Target, shikimate kinase from bacteria: MKKTIIISPGCGKTTLSKKYKKLIDIDSLLTKNEKIFLKKHFINGNFEKHLEKEYNILKNKIKNLNDELILLTNHPIQAEKYQLKIIGNYKLSRDNLEKILNDRKKGNDFFHNDITLITWYLNKDSIIFNSFSDLDKIIQKYI

Starting nanobody: DVQLQASGGGSVQAGGSLRLSCVASQNISSFFIMGWYRQVPGSQRERVALIAEDIKLYAGSVEGRFTISRDNAKNSIYLQMNNLKPEDSAVYYCRATSRRNYWGQGTQVTVSS

Predicted starting complex, target first:
Amino acid sequence: MKKTIIISPGCGKTTLSKKYKKLIDIDSLLTKNEKIFLKKHFINGNFEKHLEKEYNILKNKIKNLNDELILLTNHPIQAEKYQLKIIGNYKLSRDNLEKILNDRKKGNDFFHNDITLITWYLNKDSIIFNSFSDLDKIIQKYI
Amino acid sequence: DVQLQASGGGSVQAGGSLRLSCVASQNISSFFIMGWYRQVPGSQRERVALIAEDIKLYAGSVEGRFTISRDNAKNSIYLQMNNLKPEDSAVYYCRATSRRNYWGQGTQVTVSS
């Protein structure tokens, strides 16, 4: 059974997956064209249809991963969809997330910021961290 | 293309209330995310409230005082603003997201102490 740690977006999953070979960011499994396709359906559809389209793209890619890897996922609904064992659930404090989102304002990126905040809200019952340094220390107990 | 018309701004004493309206030129059920943003001259535009399906999210500075709502039949979203404070003074813009970001022209809110 493949394992997952849930870490809400905007908090450094890509950085962790580059730093630790045992970790793989679920978003890194998508090609550029697949990301564009999913964004189109998310804007024009609903969240459930987006998750269904994502599942159809990723299910075999995730099945083919080495079972020793820990998949970093964005929210509990995503983890449940792929039948992953949740071994941790973390998100950045609301105040620090808002600072990051405000610093990254660009006209084209309001959609990304809104999605990040909605995903953060949907991830309930998580342990709050305040910085990437805190997250890195937490993650070391799983390596 | 989608046009958004914001209205309902005005001047009010601190502690007062205003209700902003935003009417879309097409059926708003096709937008996943709609919301209200505000901007004070010399500052960046900041998020005030979002609505996505049943999810309503607010900036911490307005939580408990502001309520976003959606009426698909009138192609509108609203922002009910209660217990207004001078720091709430800004131009308020509505936003809708589909393939692109659509912005309303803004409505001025001025709160006097």
């Amino acid at each position: 059974m493949k394992k997952t740690i849930i870490i809400s977006p905007g908090c450094g999953k890509t950085t962790l997956s580059k730093k630790y070979k045992k970790l793989i960011d679920i978003d890194s499994l998508l090609t550029k064209n697949e990301k564009i396709f999913l964004k189109k359906h998310f804007i024009n559809g609903n969240f459930e249809k987006h998750l269904e389209k994502e599942y159809n793209i990723l299910k075999n890619k995730i099945k083919n991963l080495n079972d020793e890897l820990i998949l970093l996922t964005n929210h509990p609904i995503q983890a449940e969809k792929y039948q992953l064992k949740i071994i941790g659930n973390y998100k950045l404090s609301r105040d620090n997330l808002e600072k990051i989102l405000n610093d990254r304002k660009k006209g084209n990126d309001f959609f990304h910021n809104d999605i990040t905040l909605i995903t953060w809200y949907l991830n309930k019952d998580s342990i709050i961290f305040n910085s990437f340094s805190d997250l890195d220390k937490i993650i070391q107990k799983y390596i | 293309d989608v046009q958004l018309q914001a209205s309902g701004g005005g001047s009010v004493q601190a502690g007062g209330s205003l209700r902003l309206s935003c009417v879309a030129s097409q059926n708003i059920s096709s937008f996943f995310i709609m919301g209200w943003y505000r901007q004070v001259p010399g500052s960046q535009r900041e998020r005030v409230a979002l609505i996505a399906e049943d999810i309503k999210l607010y900036a911490g500075s307005v939580e408990g005082r502001f309520t976003i709502s959606r009426d698909n039949a009138k192609n509108s979203i609203y922002l009910q603003m209660n217990n207004l404070k001078p720091e709430d003074s800004a131009v308020y813009y509505c936003r809708a997201t589909s393939r692109r970001n659509y912005w309303g022209q803004g409505t001025q809110v001025t709160v006097s102490s």

The site is mostly helical. Target F110, F111, I115, L117, I118, Y121 and L122 form a hydrophobic surface around the acidic D114, with F42, I43 and F47 nearby and loops contributing N46, K105 and N108. Numbering runs sequentially along each chain rather than by an antibody scheme. All structures and binding effects here are computed, and none is measured.

At the start, binder F32 and I33 in CDR1 and I55 and L57 in CDR2 lie against the hydrophobic surface. Binder Y37, R47 and R95 make polar contacts with target D114. Each candidate is built on and compared with the template, the best design up to that point.

According to the structural model, I55F with L57I decreases binding to the target. In the template's CDR2, I55 rests on target Y121 and L122, and L57 on L117, I118 and Y121. Both replacements keep the hydrophobic character but change the shape. The candidate has no reliable placement on the target, so there are no new contacts to explain the loss. The template stays.

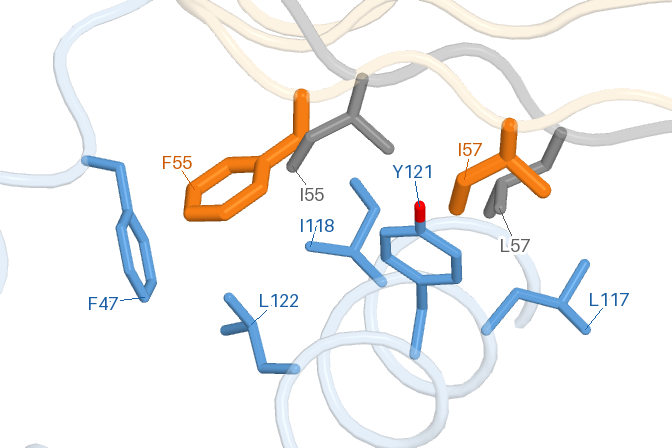
I55F and L57I near target L117, I118, Y121 and L122, with old side chains in gray, new ones in orange and target residues in blue. Dashes in these pictures mark polar contacts in a single prediction; the description keeps to bonds found in a majority of the models.

T97P with R99S: a better binder, by prediction. In CDR3, P97 keeps the contact that T97 makes with target F111. R99 only grazes target I43 and N44, and S99 has no lasting contact. Elsewhere, binder A52 reaches target I118, while binder R95 loses its salt bridge to D114. Proline may stiffen the loop, and serine removes a long, little-used side chain, but their effects cannot be separated. This candidate becomes the template.

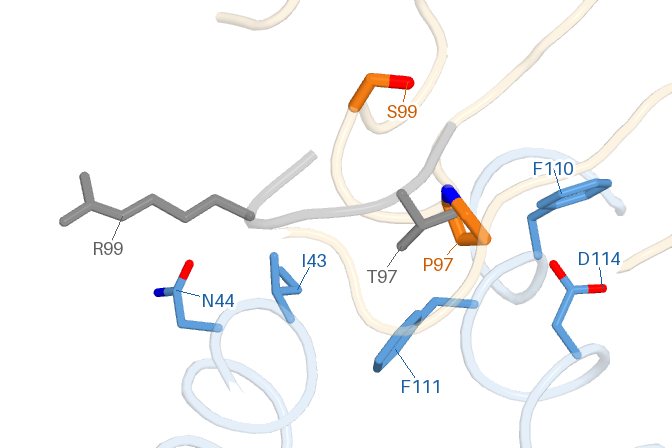
T97P and R99S with target I43, N44, F110, F111 and D114.

With F32L and I33V, the binder is expected to bind the target less readily. Both CDR1 side chains shrink. F32 contacts target F42, N46 and F47, whereas L32 keeps only F47. I33 sits against target D114, I115 and I118, whereas V33 just brushes I115 and I118. Together the smaller residues probably leave this surface underfilled, and neither is kept.

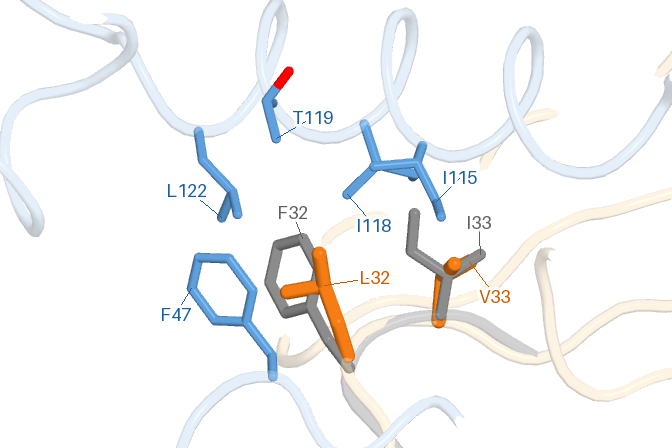
F32L and I33V near target F47, I115 and I118, with the old binder laid onto the new pose.

In the model, I33L, L57F, R95E and P97D together decrease binding sharply, and the binder finds no dependable pose. They alter the contacts of I33 with target D114, I115 and I118, of L57 with L117, I118 and Y121, and of P97 with F111. R95 only skims target F110. Acidic CDR3 residues may be unwelcome near target D114, though the two shape changes could matter as much. The template is unchanged.

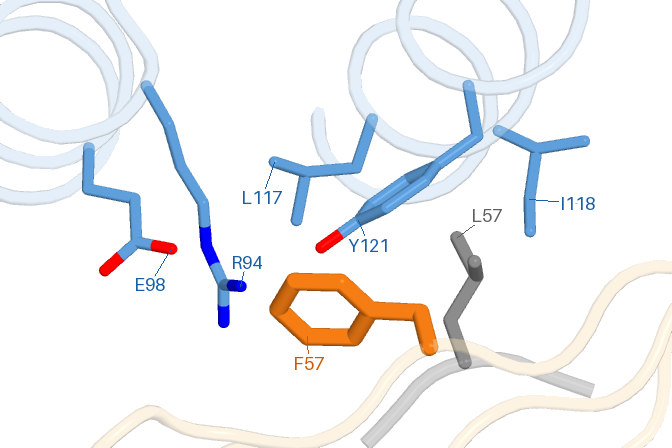
L57F with target R94, E98, L117, I118 and Y121.

I33Y: a predicted gain in binding. Y33 keeps the isoleucine's contacts with target D114, I115 and I118, extends to F111 and hydrogen-bonds to D114. Tyrosine seems suited to a spot where a carboxylate lies among hydrophobic residues, since it offers both a ring and a hydroxyl. In the binder's framework, R45 now lies against target N108 and F110, and R47 against F110. Binder R47 gives up a salt bridge to target E98, and binder I55 leaves I118. Y33 joins the template.

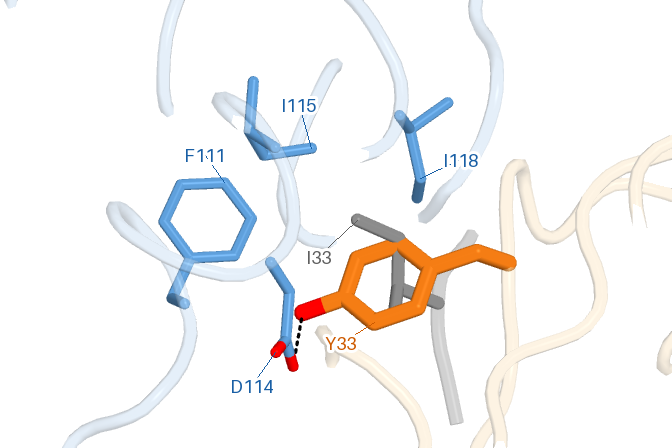
I33Y with target F111, D114, I115 and I118.

Carrying F31H, L57W, P97I and S98M, the binder is predicted to bind far less readily. In the template, F31 and S98 sit at the rim, hardly meeting target G45 and I43/N44 respectively. L57 is seated on target L117, I118 and Y121, and P97 on I43 and F111. Tryptophan may be too bulky at 57, but the candidate yields no trustworthy pose in which to check this. It is set aside.

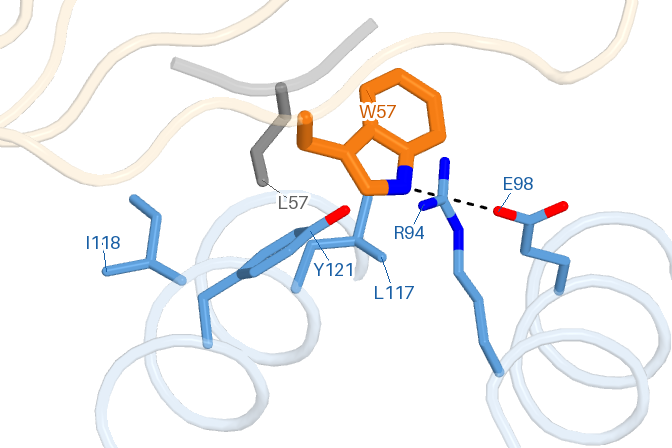
L57W with target R94, E98, L117, I118 and Y121.

The model has F31H, I55M, L57G and P97A greatly decreasing binding, again without a settled pose. Glycine removes the side chain that covers target L117, I118 and Y121, and methionine puts a more flexible one where I55 meets Y121 and L122. Alanine releases proline's restraint on CDR3, while F31H alters a marginal contact. Lost CDR2 packing is a plausible cause, but it is not isolated. The template stays.

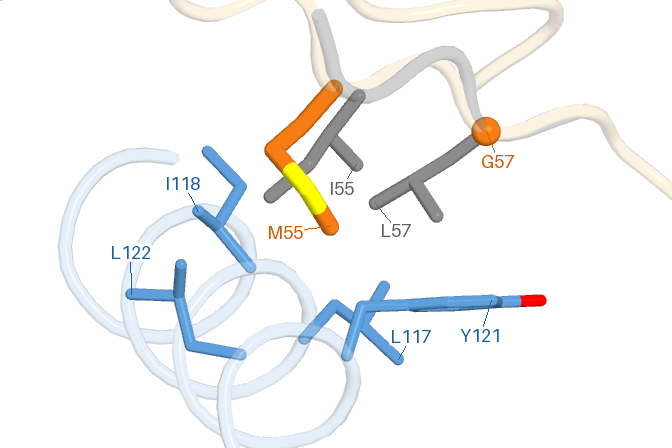
I55M and L57G near target L117, I118, Y121 and L122, with the variant laid onto the earlier design's pose.

S30D: essentially no change in predicted binding. In CDR1, S30 makes a backbone-to-backbone hydrogen bond with target N46, whereas D30 only lightly meets N44, G45 and N46. This edge of the interface appears to tolerate both the charge and the loss of that bond. With nothing gained, the template keeps S30.

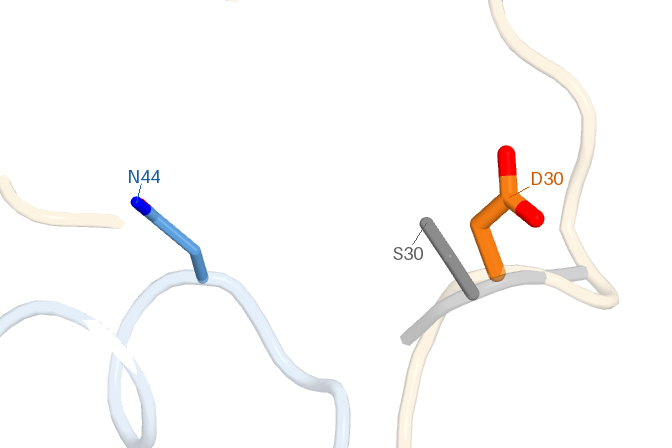
S30D beside target N44.

Given F31M, Y33W, Y58D and P97E, the binder is expected to bind much less readily, and its position on the target is unresolved. W33 lacks the hydroxyl that Y33 offers target D114, and E97 puts a charge where proline meets target I43 and F111. Y58 bonds to target R94 through its backbone, so aspartate offers no obvious gain there, and F31 has little contact to lose. Any of these could contribute, and none is carried forward.

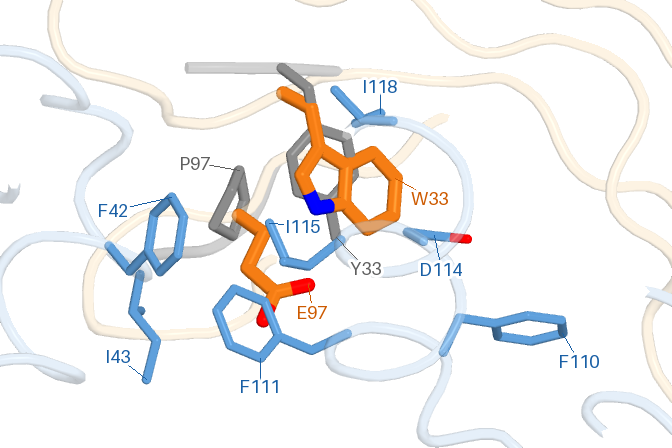
Y33W and P97E near target I43, F111, D114 and I118, with the variant laid onto the earlier design's pose.

According to the model, P97S leaves binding about where it is. Proline rests on target I43 and F111, which serine scarcely reaches. Meanwhile, binder R47 regains its salt bridge to target E98, and binder R95 its bridge to D114. These may offset the lost packing, and proline itself appears dispensable here. The template retains P97.

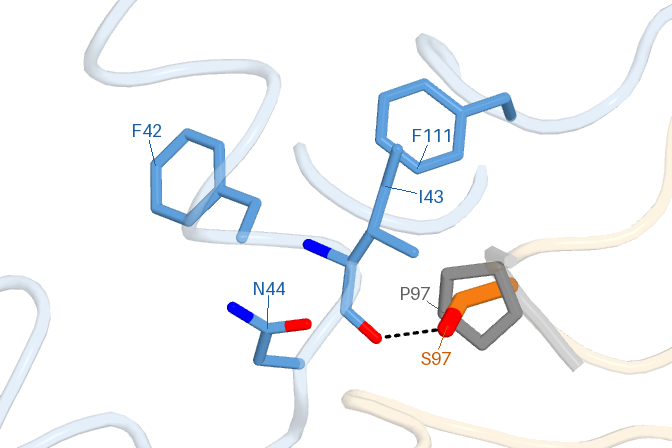
P97S with target F42, I43, N44 and F111.

Y33S: a much worse binder, as modelled. Serine keeps a hydroxyl but only grazes target D114, losing the hydrogen bond and the packing on F111, I115 and I118. Binder R45 and R47 also come off target F110, and R45 off N108. New contacts from binder R47 to target E98, R95 to F110 and N101 to the N108 backbone do not compensate. The hydroxyl apparently needs the ring's reach and bulk. Y33 stays.

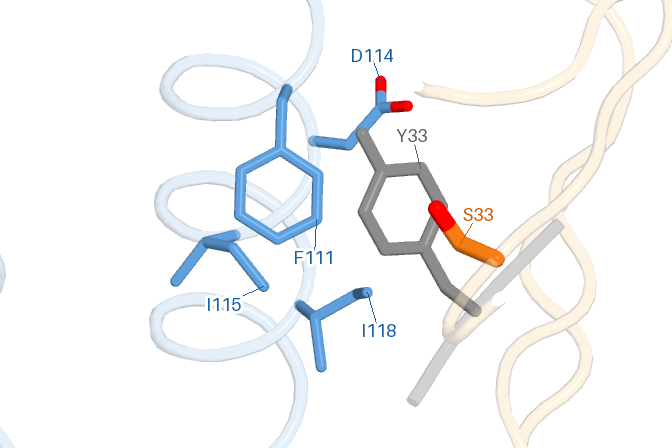
Y33S with target F111, D114, I115 and I118.

With F31T, F32L, Y33K and L57F, the binder is predicted to bind far less readily and has no convincing pose. Lysine could in principle pair with target D114, but it lacks the ring that Y33 lays against F111, I115 and I118. The candidate also changes F32, which contacts target F42, F47, I115 and I118, along with the well-seated L57 and the peripheral F31. Losing tyrosine is a likely contributor, though the effects are mixed together. The template stands.

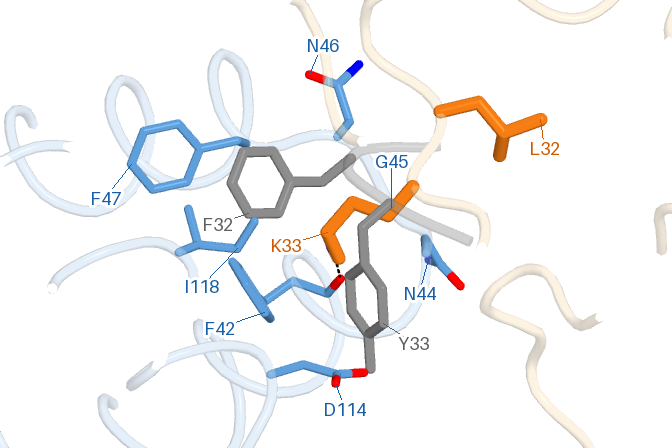
Y33K and F32L with target F42, N46, F47, D114 and I118.

In the structural model, F32L, I55F, L57I and Y58I together increase binding. L32 keeps target F42 and trades F47, I115 and I118 for N46 and F111. F55 keeps target L122 and shifts from Y121 to I118. I57 covers target L117, I118 and Y121 as leucine does, and I58 preserves the backbone hydrogen bond to target R94. Binder R47 leaves F110, and binder A52 leaves I118.

F32L and the I55F/L57I pair both appear in earlier candidates that fare worse, where Y33 and I58 are absent. Their value therefore seems to depend on their neighbours, although the contacts do not reveal which replacement drives the gain. All four enter the template.

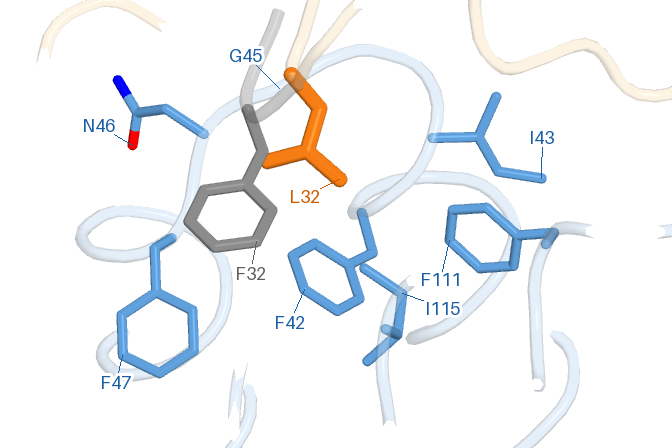
F32L with target F42, N46, F47, F111 and I115.

L32A with P97I: a large predicted loss of binding. A32 keeps only target F42, giving up N46 and F111, while I97 contacts F111 as proline does. Binder R95 regains its salt bridge to target D114, and binder W103 loses contact with target N108. The reduced packing at 32 is the most visible explanation, but isoleucine may also disturb CDR3. Neither replacement is kept.

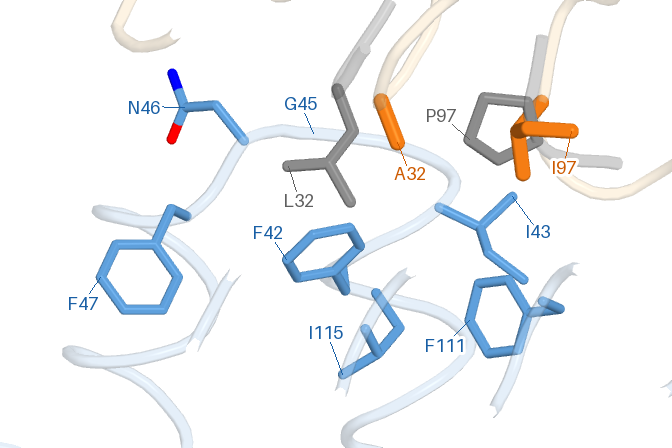
L32A and P97I with target F42, I43, N46 and F111.

Carrying Y33E, the binder is expected to bind much less readily. In this template, Y33 lies on target F111, D114 and I118 and hydrogen-bonds to D114. Glutamate removes the ring and would bring a negative charge toward that carboxylate. Repulsion and lost packing are both plausible, though no reliable pose emerges to show either. The template keeps Y33.

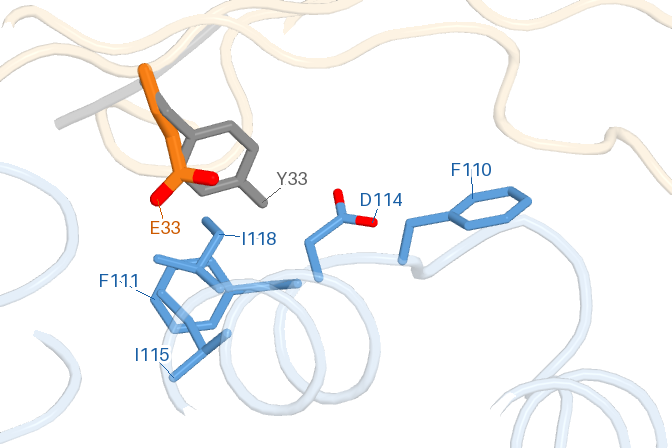
Y33E near target F111, D114 and I118, with the variant laid onto the earlier design's pose.

According to the model, Y33T strongly decreases binding, also leaving the pose uncertain. Threonine has a hydroxyl and no charge, but it is probably too short to cover target F111 and I118 while reaching D114. This agrees with the serine result, and the template is unchanged.

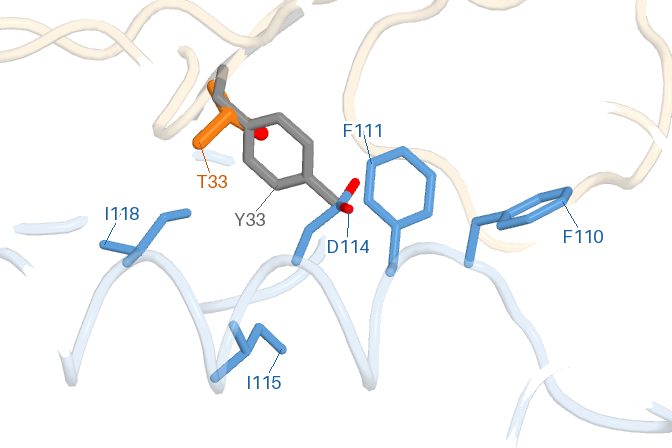
Y33T with target F110, F111, D114, I115 and I118.

The best design overall is the template formed by the F32L, I55F, L57I and Y58I candidate, which also carries I33Y, T97P and R99S. It is predicted to bind far better than the starting nanobody, with a confidently modelled interface.

Final sequence: DVQLQASGGGSVQAGGSLRLSCVASQNISSFLYMGWYRQVPGSQRERVALIAEDFKIIAGSVEGRFTISRDNAKNSIYLQMNNLKPEDSAVYYCRAPSSRNYWGQGTQVTVSS

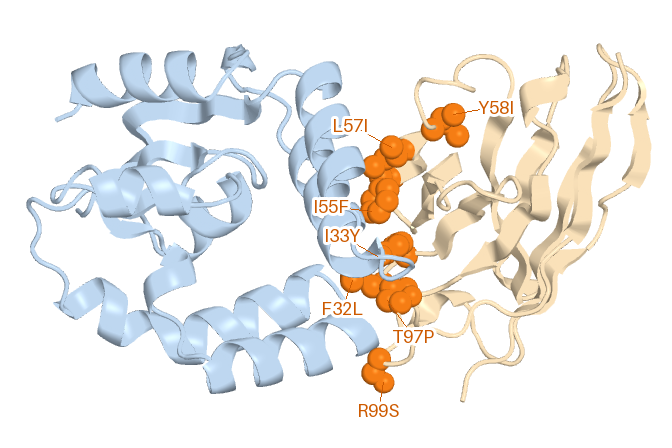
The final complex, with the target in pale blue, the binder in pale orange and side chains that differ from the start as orange spheres.

The predictions favor a binder that covers the target's hydrophobic helical surface while giving D114 polar partners. The clearest preference is for tyrosine at binder position 33, with its ring against target F111 and I118 and a hydrogen bond to D114. It outperforms isoleucine, while serine, threonine and glutamate each do far worse than tyrosine.

Around it, the favored design has sizeable hydrophobic side chains: L32 on target F42 and F111, F55 on I118 and L122, and I57 on L117, I118 and Y121. These are best judged as a set with I58, whose backbone bonds to target R94. In the binder's framework, Y37 and R47 engage target D114, L50 rests on D114 and I118, and Y37, R45 and W103 cover F110. These framework positions are never varied, so their importance is inferred from contacts alone.

There is more latitude at binder position 30, which accepts aspartate, and at 97, where proline and serine perform alike. The predictions argue against small or acidic residues at 33. Less certainly, because they only appear alongside other replacements, they also disfavor alanine at 32, glycine or large aromatics at 57, and acidic residues at 95 and 97.